# Side-chain choices for a nanobody against a LuxR-related regulator

The target is a LuxR C-terminal-related transcriptional regulator from Escherichia: MSNEQKTCYIRARIKEHDITAHAWISLSLTDAECDVLELLIKGYTVTQISRFRDRSPKTVSTQKYQIYKKLEIRNDTTFWLDFSLSPYVKIIFMHQNKSVNGVLPLHYK

The starting binder is a 115-residue nanobody (VHH): QLQLVESGGGLVQAGGSMRLSCAASRNIGDYFLGWHRQAPGKQRELVAKIIEDYARYADSVKGRFTISRDNTKNTVYLQMNSLKVEDTAVYYCAAKSISTAEEYWGQGTQVTVSS

Backbone model:
């Protein structure tokens, strides 16, 4: 894999539900795009992401736009629907410290 | 105002391990958290930063250091393994407000790695 674009894997723990979300992005995203996507999934705004990553809000907005374009996400309002239905995204939710195979209602949304 | 107090520093032999703690005066869920270090005569550098379970590390410490947090104790940790002499520095805990971007710093804790 090149350093410019590589397969992105996102692991996010959701403590309130004892669930770990795993997302595999089969498209090649840059390291910066993958980092921004993970923070978008966690619910942070462009402004908050820019503060964590020490980048301008404009730079983060551009990265977000590229992510949306690559994953076929139309806008913020449709983010989760389009992300979940994207042909380039696989999402699995696992209960704490074990595999939760076939949790279809959480995958389907 | 958020206050940060580091502890756990001291003298350790090369190859050893040490855990730093940073106690915050209030809920850390509203902050990006991190560890920085400054060796004598050098500029302060980022070591690790974390938001929730998303962590990033300087290349020089990847695979050896782990940042973590415990929201119930308002504490952030830096586990340092396989320590090298070049890890000798004053280590600072830092927080940046998610909402306002205001930064807060601790006074630092000395870590000295001897051969």
């Amino acid at each position: 894999m090149s350093n410019e674009q590589k397969t992105c894997y996102i692991r996010a723990r959701i403590k309130e539900h004892d669930i770990t979300a795993h997302a595999w992005i089969s498209l090649s995203l840059t390291d910066a795009e993958c980092d921004v996507l993970e923070l978008l999934i966690k619910g942070y705004t462009v402004t908050q992401i820019s503060r964590f990553r020490d980048r301008s809000p404009k730079t983060v907005s551009t990265q977000k736009y590229q992510i949306y374009k690559k994953l076929e996400i139309r806008n913020d309002t449709t983010f989760w629907l389009d992300f979940s239905l994207s042909p380039y995204v696989k999402i699995i939710f696992m209960h704490q410290n074990k595999s939760v195979n076939g949790v279809l209602p959480l995958h389907y949304k | 105002q958020l206050q940060l107090v580091e502890s756990g520093g001291g003298l350790v032999q090369a190859g050893g391990s040490m855990r730093l703690s940073c106690a915050a005066s209030r809920n850390i869920g509203d902050y990006f958290l991190g560890w920085h270090r400054q060796a004598p005569g050098k500029q302060r550098e980022l070591v690790a930063k974390i938001i929730e379970d998303y962590a990033r590390y300087a290349d020089s410490v990847k695979g050896r250091f782990t940042i973590s947090r415990d929201n119930t104790k308002n504490t952030v940790y830096l586990q340092m393994n396989s320590l090298k002499v070049e890890d000798t520095a004053v280590y600072y805990c830092a927080a940046k407000s998610i909402s306002t971007a205001e930064e807060y710093w601790g006074q630092g804790t000395q870590v000295t790695v001897s051969s």

The site is mostly helical. Target L39, Y44 and F52 offer a hydrophobic surface, accompanied by basic K42, R51 and R53, acidic D35, E38 and D54, and polar Q48. The nanobody meets it with all three CDR loops. Numbering runs sequentially along each chain and follows no antibody scheme.

All structures, and every gain, loss or lack of change described here, are computed estimates rather than measurements. Each variant is made from the best design so far and compared with it.

## 1. What do D53T in CDR2 and I98P in CDR3 do together?

Result: The modelled interface deteriorates, and neither replacement is kept. Binder D53 starts in a salt bridge with target K42, while I98 rests against target Q48 and hydrogen-bonds through its backbone to R51. Threonine removes a charge and proline constrains the backbone, so either could be responsible. The variant cannot be placed reliably on the target.

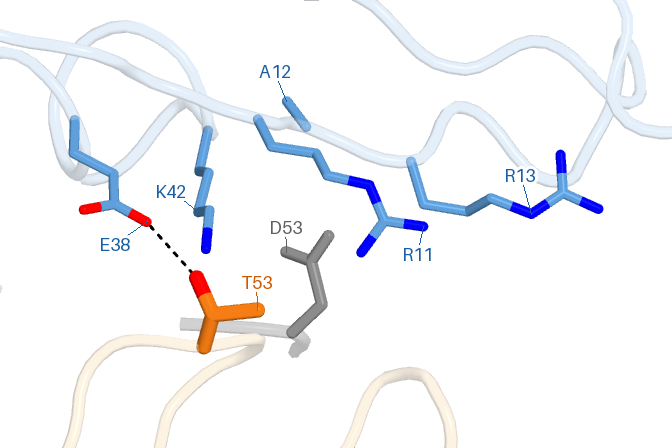
D53T is shown near target R11, E38 and K42, with the old side chain gray, the new one orange and target residues blue. In every panel, a dashed line is a polar contact in that particular model; a bond that most other predictions lack is treated as absent in the text.

## 2. How does CDR2 respond to K49Y and I51L?

Result: With this pair the modelled interface deteriorates, so the start stands. Binder K49 lies against target F52 and hydrogen-bonds to its backbone, and I51 touches target Y44 and F52. The new contacts are uncertain, but either change of shape may disturb the fit around F52.

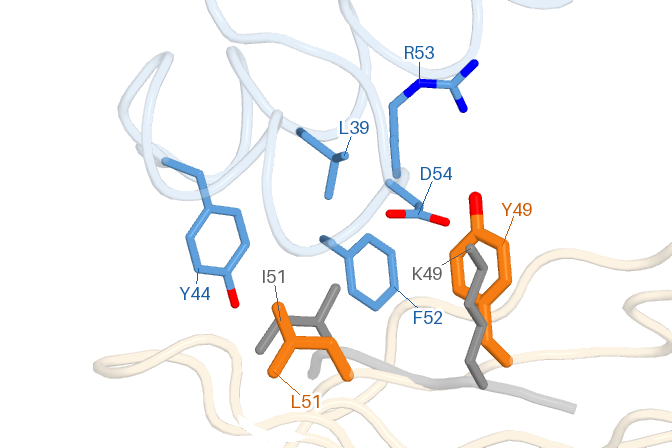
K49Y and I51L are shown with target Y44, F52 and D54.

## 3. What follows from S99A in CDR3?

Result: The modelled interface is essentially unchanged, and S99 stays. Serine and alanine both hydrogen-bond to target R51 through the binder's backbone, which suggests that the serine hydroxyl contributes little.

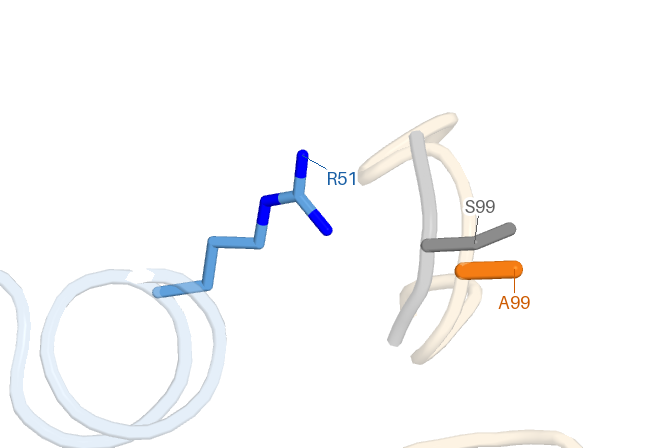
S99A is shown beside target R51.

## 4. What is the effect of Y54D in CDR2?

Result: The modelled interface deteriorates, and the replacement is dropped. Binder Y54 hydrogen-bonds to target D35 and nestles among D35, E38, L39, K42 and F52. With aspartate, no dependable arrangement emerges. It probably gives up hydrophobic contact while bringing negative charge close to target D35 and E38.

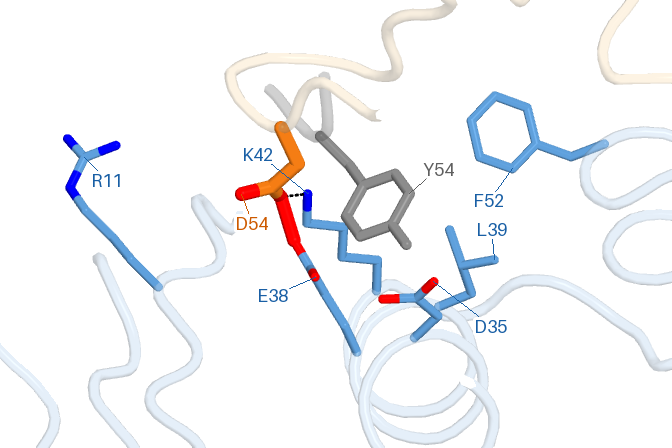
Y54D is shown among target D35, E38, L39, K42 and F52.

## 5. How does F32K in CDR1 fare?

Result: The modelled interface holds about level, so F32 remains. The phenylalanine lies against target R51 and F52. Lysine still touches F52, hydrogen-bonds to the backbones of both and forms a salt bridge with target D54, while binder I98 gains contact with target Y44. The new interactions seem to offset the lost ring.

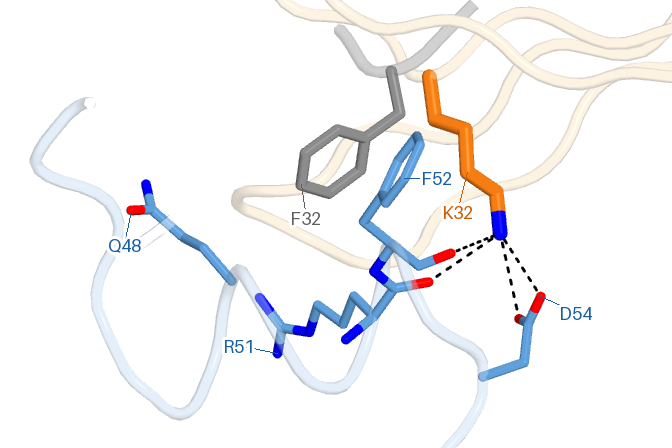
F32K is shown with target Q48, R51, F52 and D54.

## 6. What happens when CDR2 takes K49V and Y54E?

Result: The modelled interface deteriorates, and both are set aside. Valine cannot reproduce the hydrogen bond from binder K49 to the backbone of target F52, and glutamate puts an acid where Y54 meets target D35 and E38. Either may matter, but the binder's position is too uncertain to read new contacts.

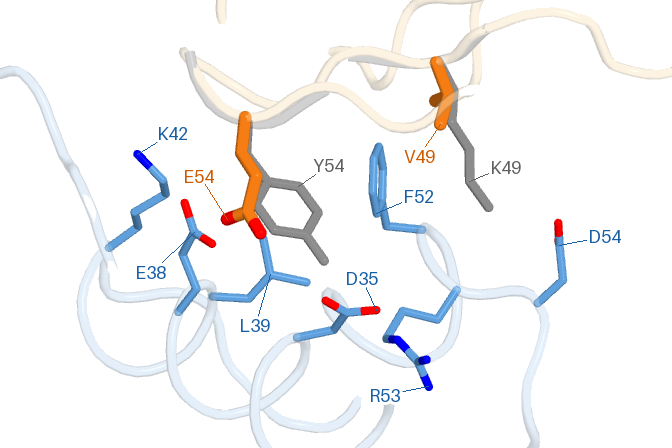
K49V and Y54E are laid onto the earlier design's pose, near target D35, E38, F52 and D54.

## 7. What does K49W do on its own?

Result: The modelled interface deteriorates, leaving K49 in place. The prediction does not settle on a trustworthy complex. Tryptophan, like tyrosine and valine, lacks the flexible, charged side chain that reaches the backbone of target F52, which may be the shared problem.

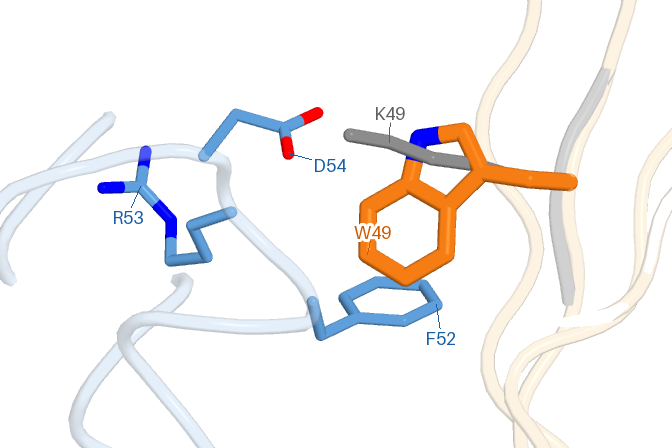
K49W is overlaid on the earlier design's pose, beside target F52, R53 and D54.

## 8. How does D53W in CDR2 compare?

Result: Here the modelled interface deteriorates, and D53 is retained. Tryptophan cannot form the aspartate's salt bridge with target K42, and the variant has no reliable docking position. The lost charge is a plausible cause, consistent with the D53T variant, though bulk may also count.

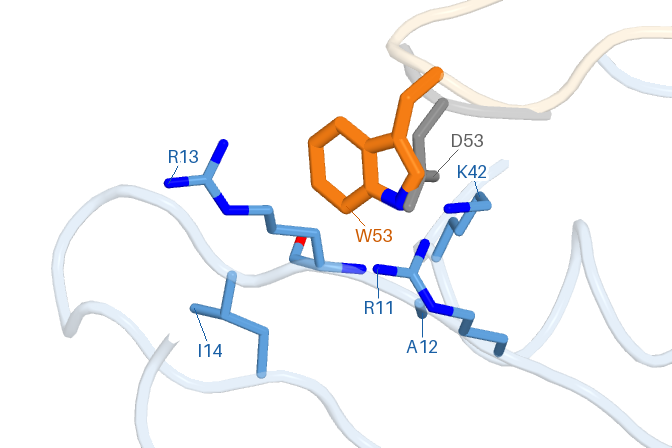
D53W is laid onto the earlier design's pose, near target R11, R13 and K42.

## 9. What comes of reversing a CDR3 charge with K96E?

Result: The modelled interface improves greatly, making this the best design so far. Binder K96 forms a salt bridge with target D54, but also lies against positively charged R51 and hydrogen-bonds to its backbone. E96 instead forms a salt bridge with R51, probably turning repulsion into attraction.

Other contacts shift too. Binder K49 and R56 gain hydrogen bonds to the backbones of target R51 and F52, respectively, and binder D53 gains a salt bridge with target R11. Binder Y54 loses contact with target K42, R56 loses its salt bridge with target D35, and S99 loses its backbone bond to target R51.

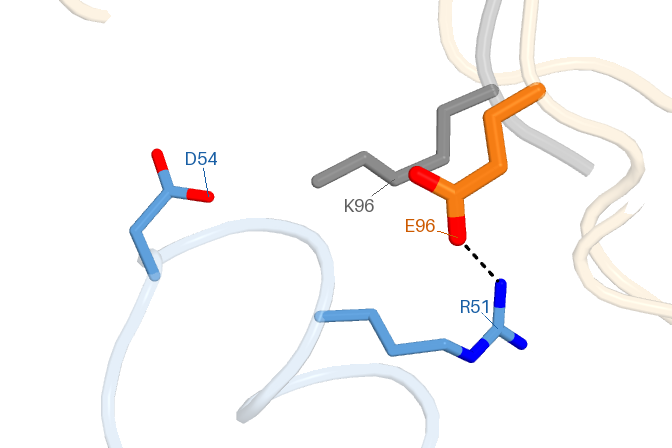
K96E is shown with target R51 and D54.

## 10. What does Y54L do in CDR2?

Result: The modelled interface improves, and L54 is carried forward with E96. Leucine gives up the tyrosine's hydrogen bond to target D35 and its contact with E38, but still touches D35, L39 and F52. Taken with the acidic replacements, this suggests that the position suits a compact hydrophobic side chain and can spare the hydroxyl.

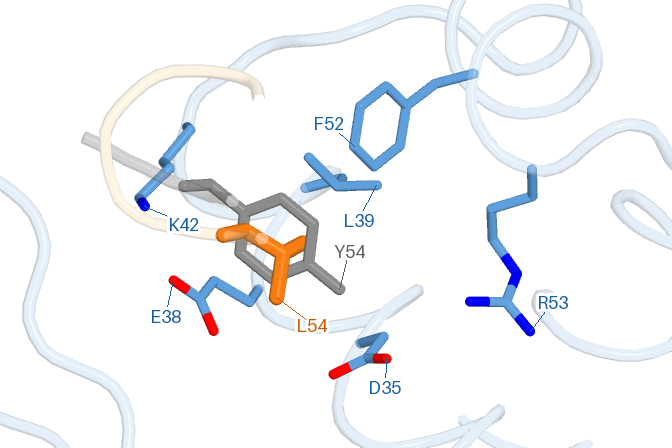
Y54L is shown among target D35, E38, L39 and F52.

## 11. How does CDR3 take I98S?

Result: Little changes in the modelled interface, and I98 stays. Serine loses the isoleucine's packing against target Y44 and Q48, but the binder's backbone still hydrogen-bonds to Q48 and R51. The main chain appears to do most of the work here.

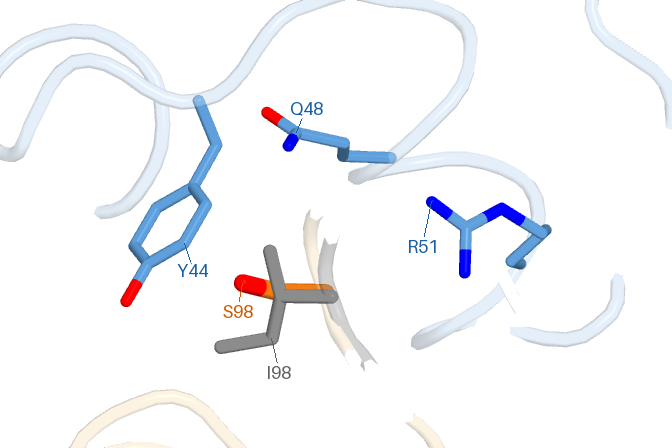
I98S is shown beside target Y44, Q48 and R51.

## 12. What about F32S in CDR1 with E96D in CDR3?

Result: The modelled interface is about as good as before, and neither is adopted. Binder F32 now lies against target Q48, R51 and F52, whereas serine only grazes F52. D96 preserves the salt bridge with target R51, and binder E52 gains packing against target Y44. The ring seems dispensable in this setting, and the shorter acid adequate.

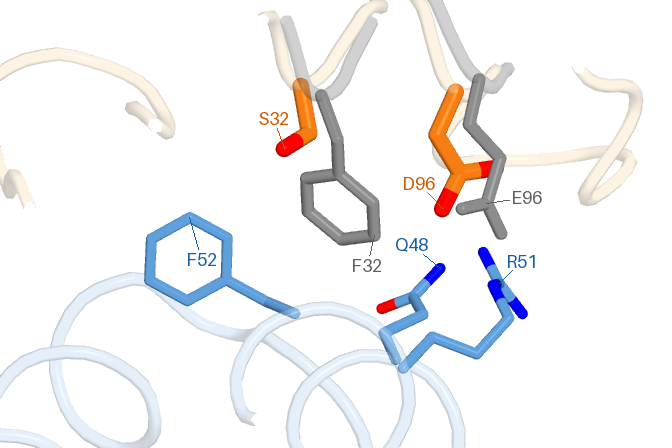
F32S and E96D are shown with target Q48, R51 and F52.

## 13. Where do I50F and E52K in CDR2 lead?

Result: The modelled interface deteriorates sharply, and both are discarded. Binder I50 only brushes target F52, while E52 forms a salt bridge with target K42 and a hydrogen bond to Y44. The variant yields no credible placement. Lysine may repel K42, or the larger phenylalanine may distort the loop, and the two effects cannot be separated.

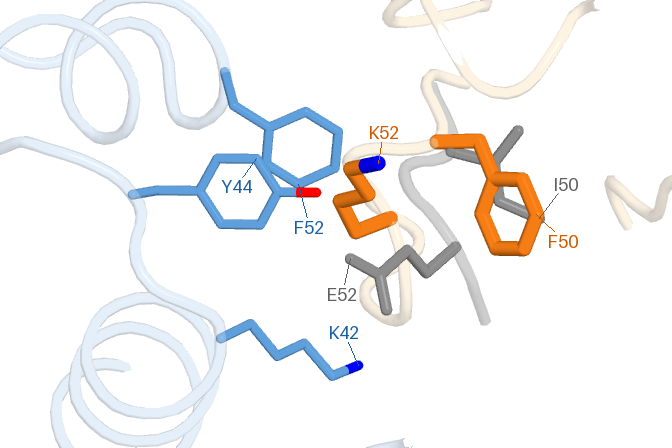
I50F and E52K are superimposed on the earlier design's pose, with target K42, Y44 and F52.

## 14. How do F32N in CDR1 and S97E in CDR3 combine?

Result: The modelled interface deteriorates badly, so the pair is not kept. Asparagine reduces the packing of binder F32 to faint contact with target F52. Binder S97 makes a backbone hydrogen bond to target R51, whereas E97 has no consistent contact. Binder E52 does gain packing against target Y44. Earlier tolerance at position 32 casts suspicion on S97E, but no variant isolates it.

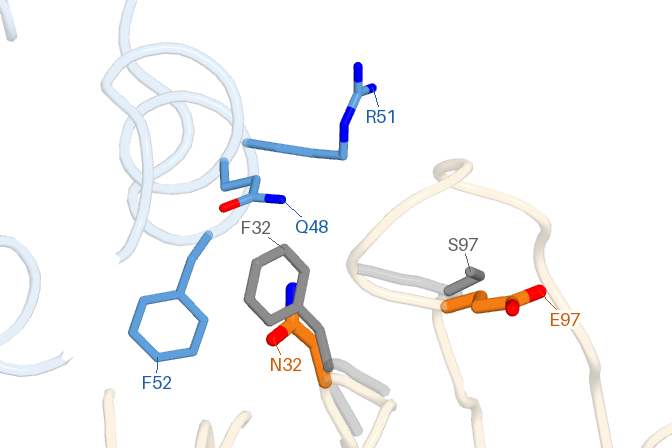
F32N and S97E are shown near target Q48, R51 and F52.

## 15. What do R56I in CDR2 and A101Q in CDR3 change?

Result: The modelled interface deteriorates by a wide margin, and neither goes forward. Binder R56 hydrogen-bonds to the backbones of target F52 and R53 and forms a salt bridge with D54, while isoleucine merely touches F52. Position 101 contacts target R51 as either residue. Binder F32 and S97 also lose contacts with R51, and K49 loses a salt bridge with target D54. The missing arginine is a plausible cause, though A101Q may contribute.

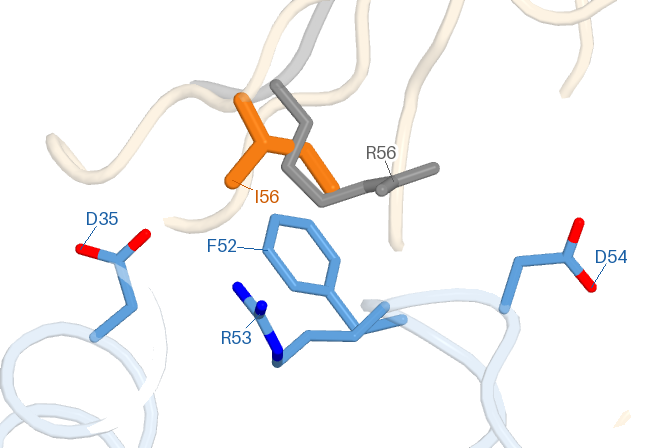
R56I is shown with target D35, F52, R53 and D54.

## 16. How do I51V in CDR2 and S99E in CDR3 fare?

Result: The modelled interface improves, and both replacements are kept. Valine touches target Y44 and F52 just as isoleucine does, and position 99 only skims target Q48 either way. Binder E52 gains packing against Y44, but that also occurs in variants that do not improve. The contacts do not explain the gain, and neither replacement can be credited alone.

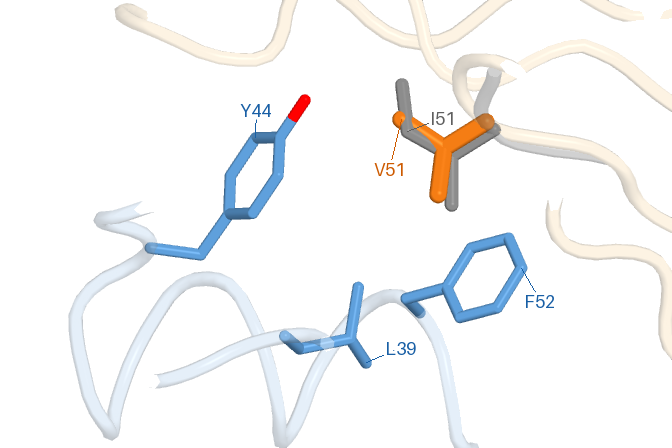
I51V is shown beside target L39, Y44 and F52.

## What does this target want from a binder?

The best design overall carries I51V, Y54L, K96E and S99E: QLQLVESGGGLVQAGGSMRLSCAASRNIGDYFLGWHRQAPGKQRELVAKIVEDLARYADSVKGRFTISRDNTKNTVYLQMNSLKVEDTAVYYCAAESIETAEEYWGQGTQVTVSS

Its modelled interface improves greatly on the start and is predicted with confidence.

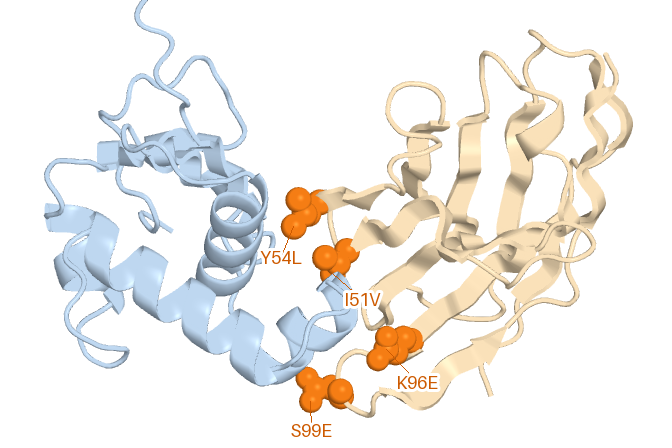
The whole final complex is shown with the target pale blue, the binder pale orange and the side chains that differ from the start as orange spheres.

The predictions favor a binder organized around target R51 and F52. The clearest gain comes from an acid at binder position 96, paired with R51, which the backbone at positions 97 and 98 also holds. Compact hydrophobic residues suit the nonpolar surface, with binder V51 against target Y44 and F52, and L54 against target L39 and F52.

Around these, the predictions favor complementary charges. Binder K49 and R56 hydrogen-bond to the target backbone around F52 and pair with target D54. Binder E52 meets target K42 and Y44, while D53 forms salt bridges with target R11 and K42 despite lying close to E38. Binder positions 32, 98 and 99 allow some freedom of side chain.

The predictions disfavor aspartate at binder position 54, lysine at 96 and tryptophan at 49 or 53. On the weaker evidence of paired replacements, they also argue against lysine at 52, glutamate at 54 or 97, proline at 98 and removing the arginine at 56.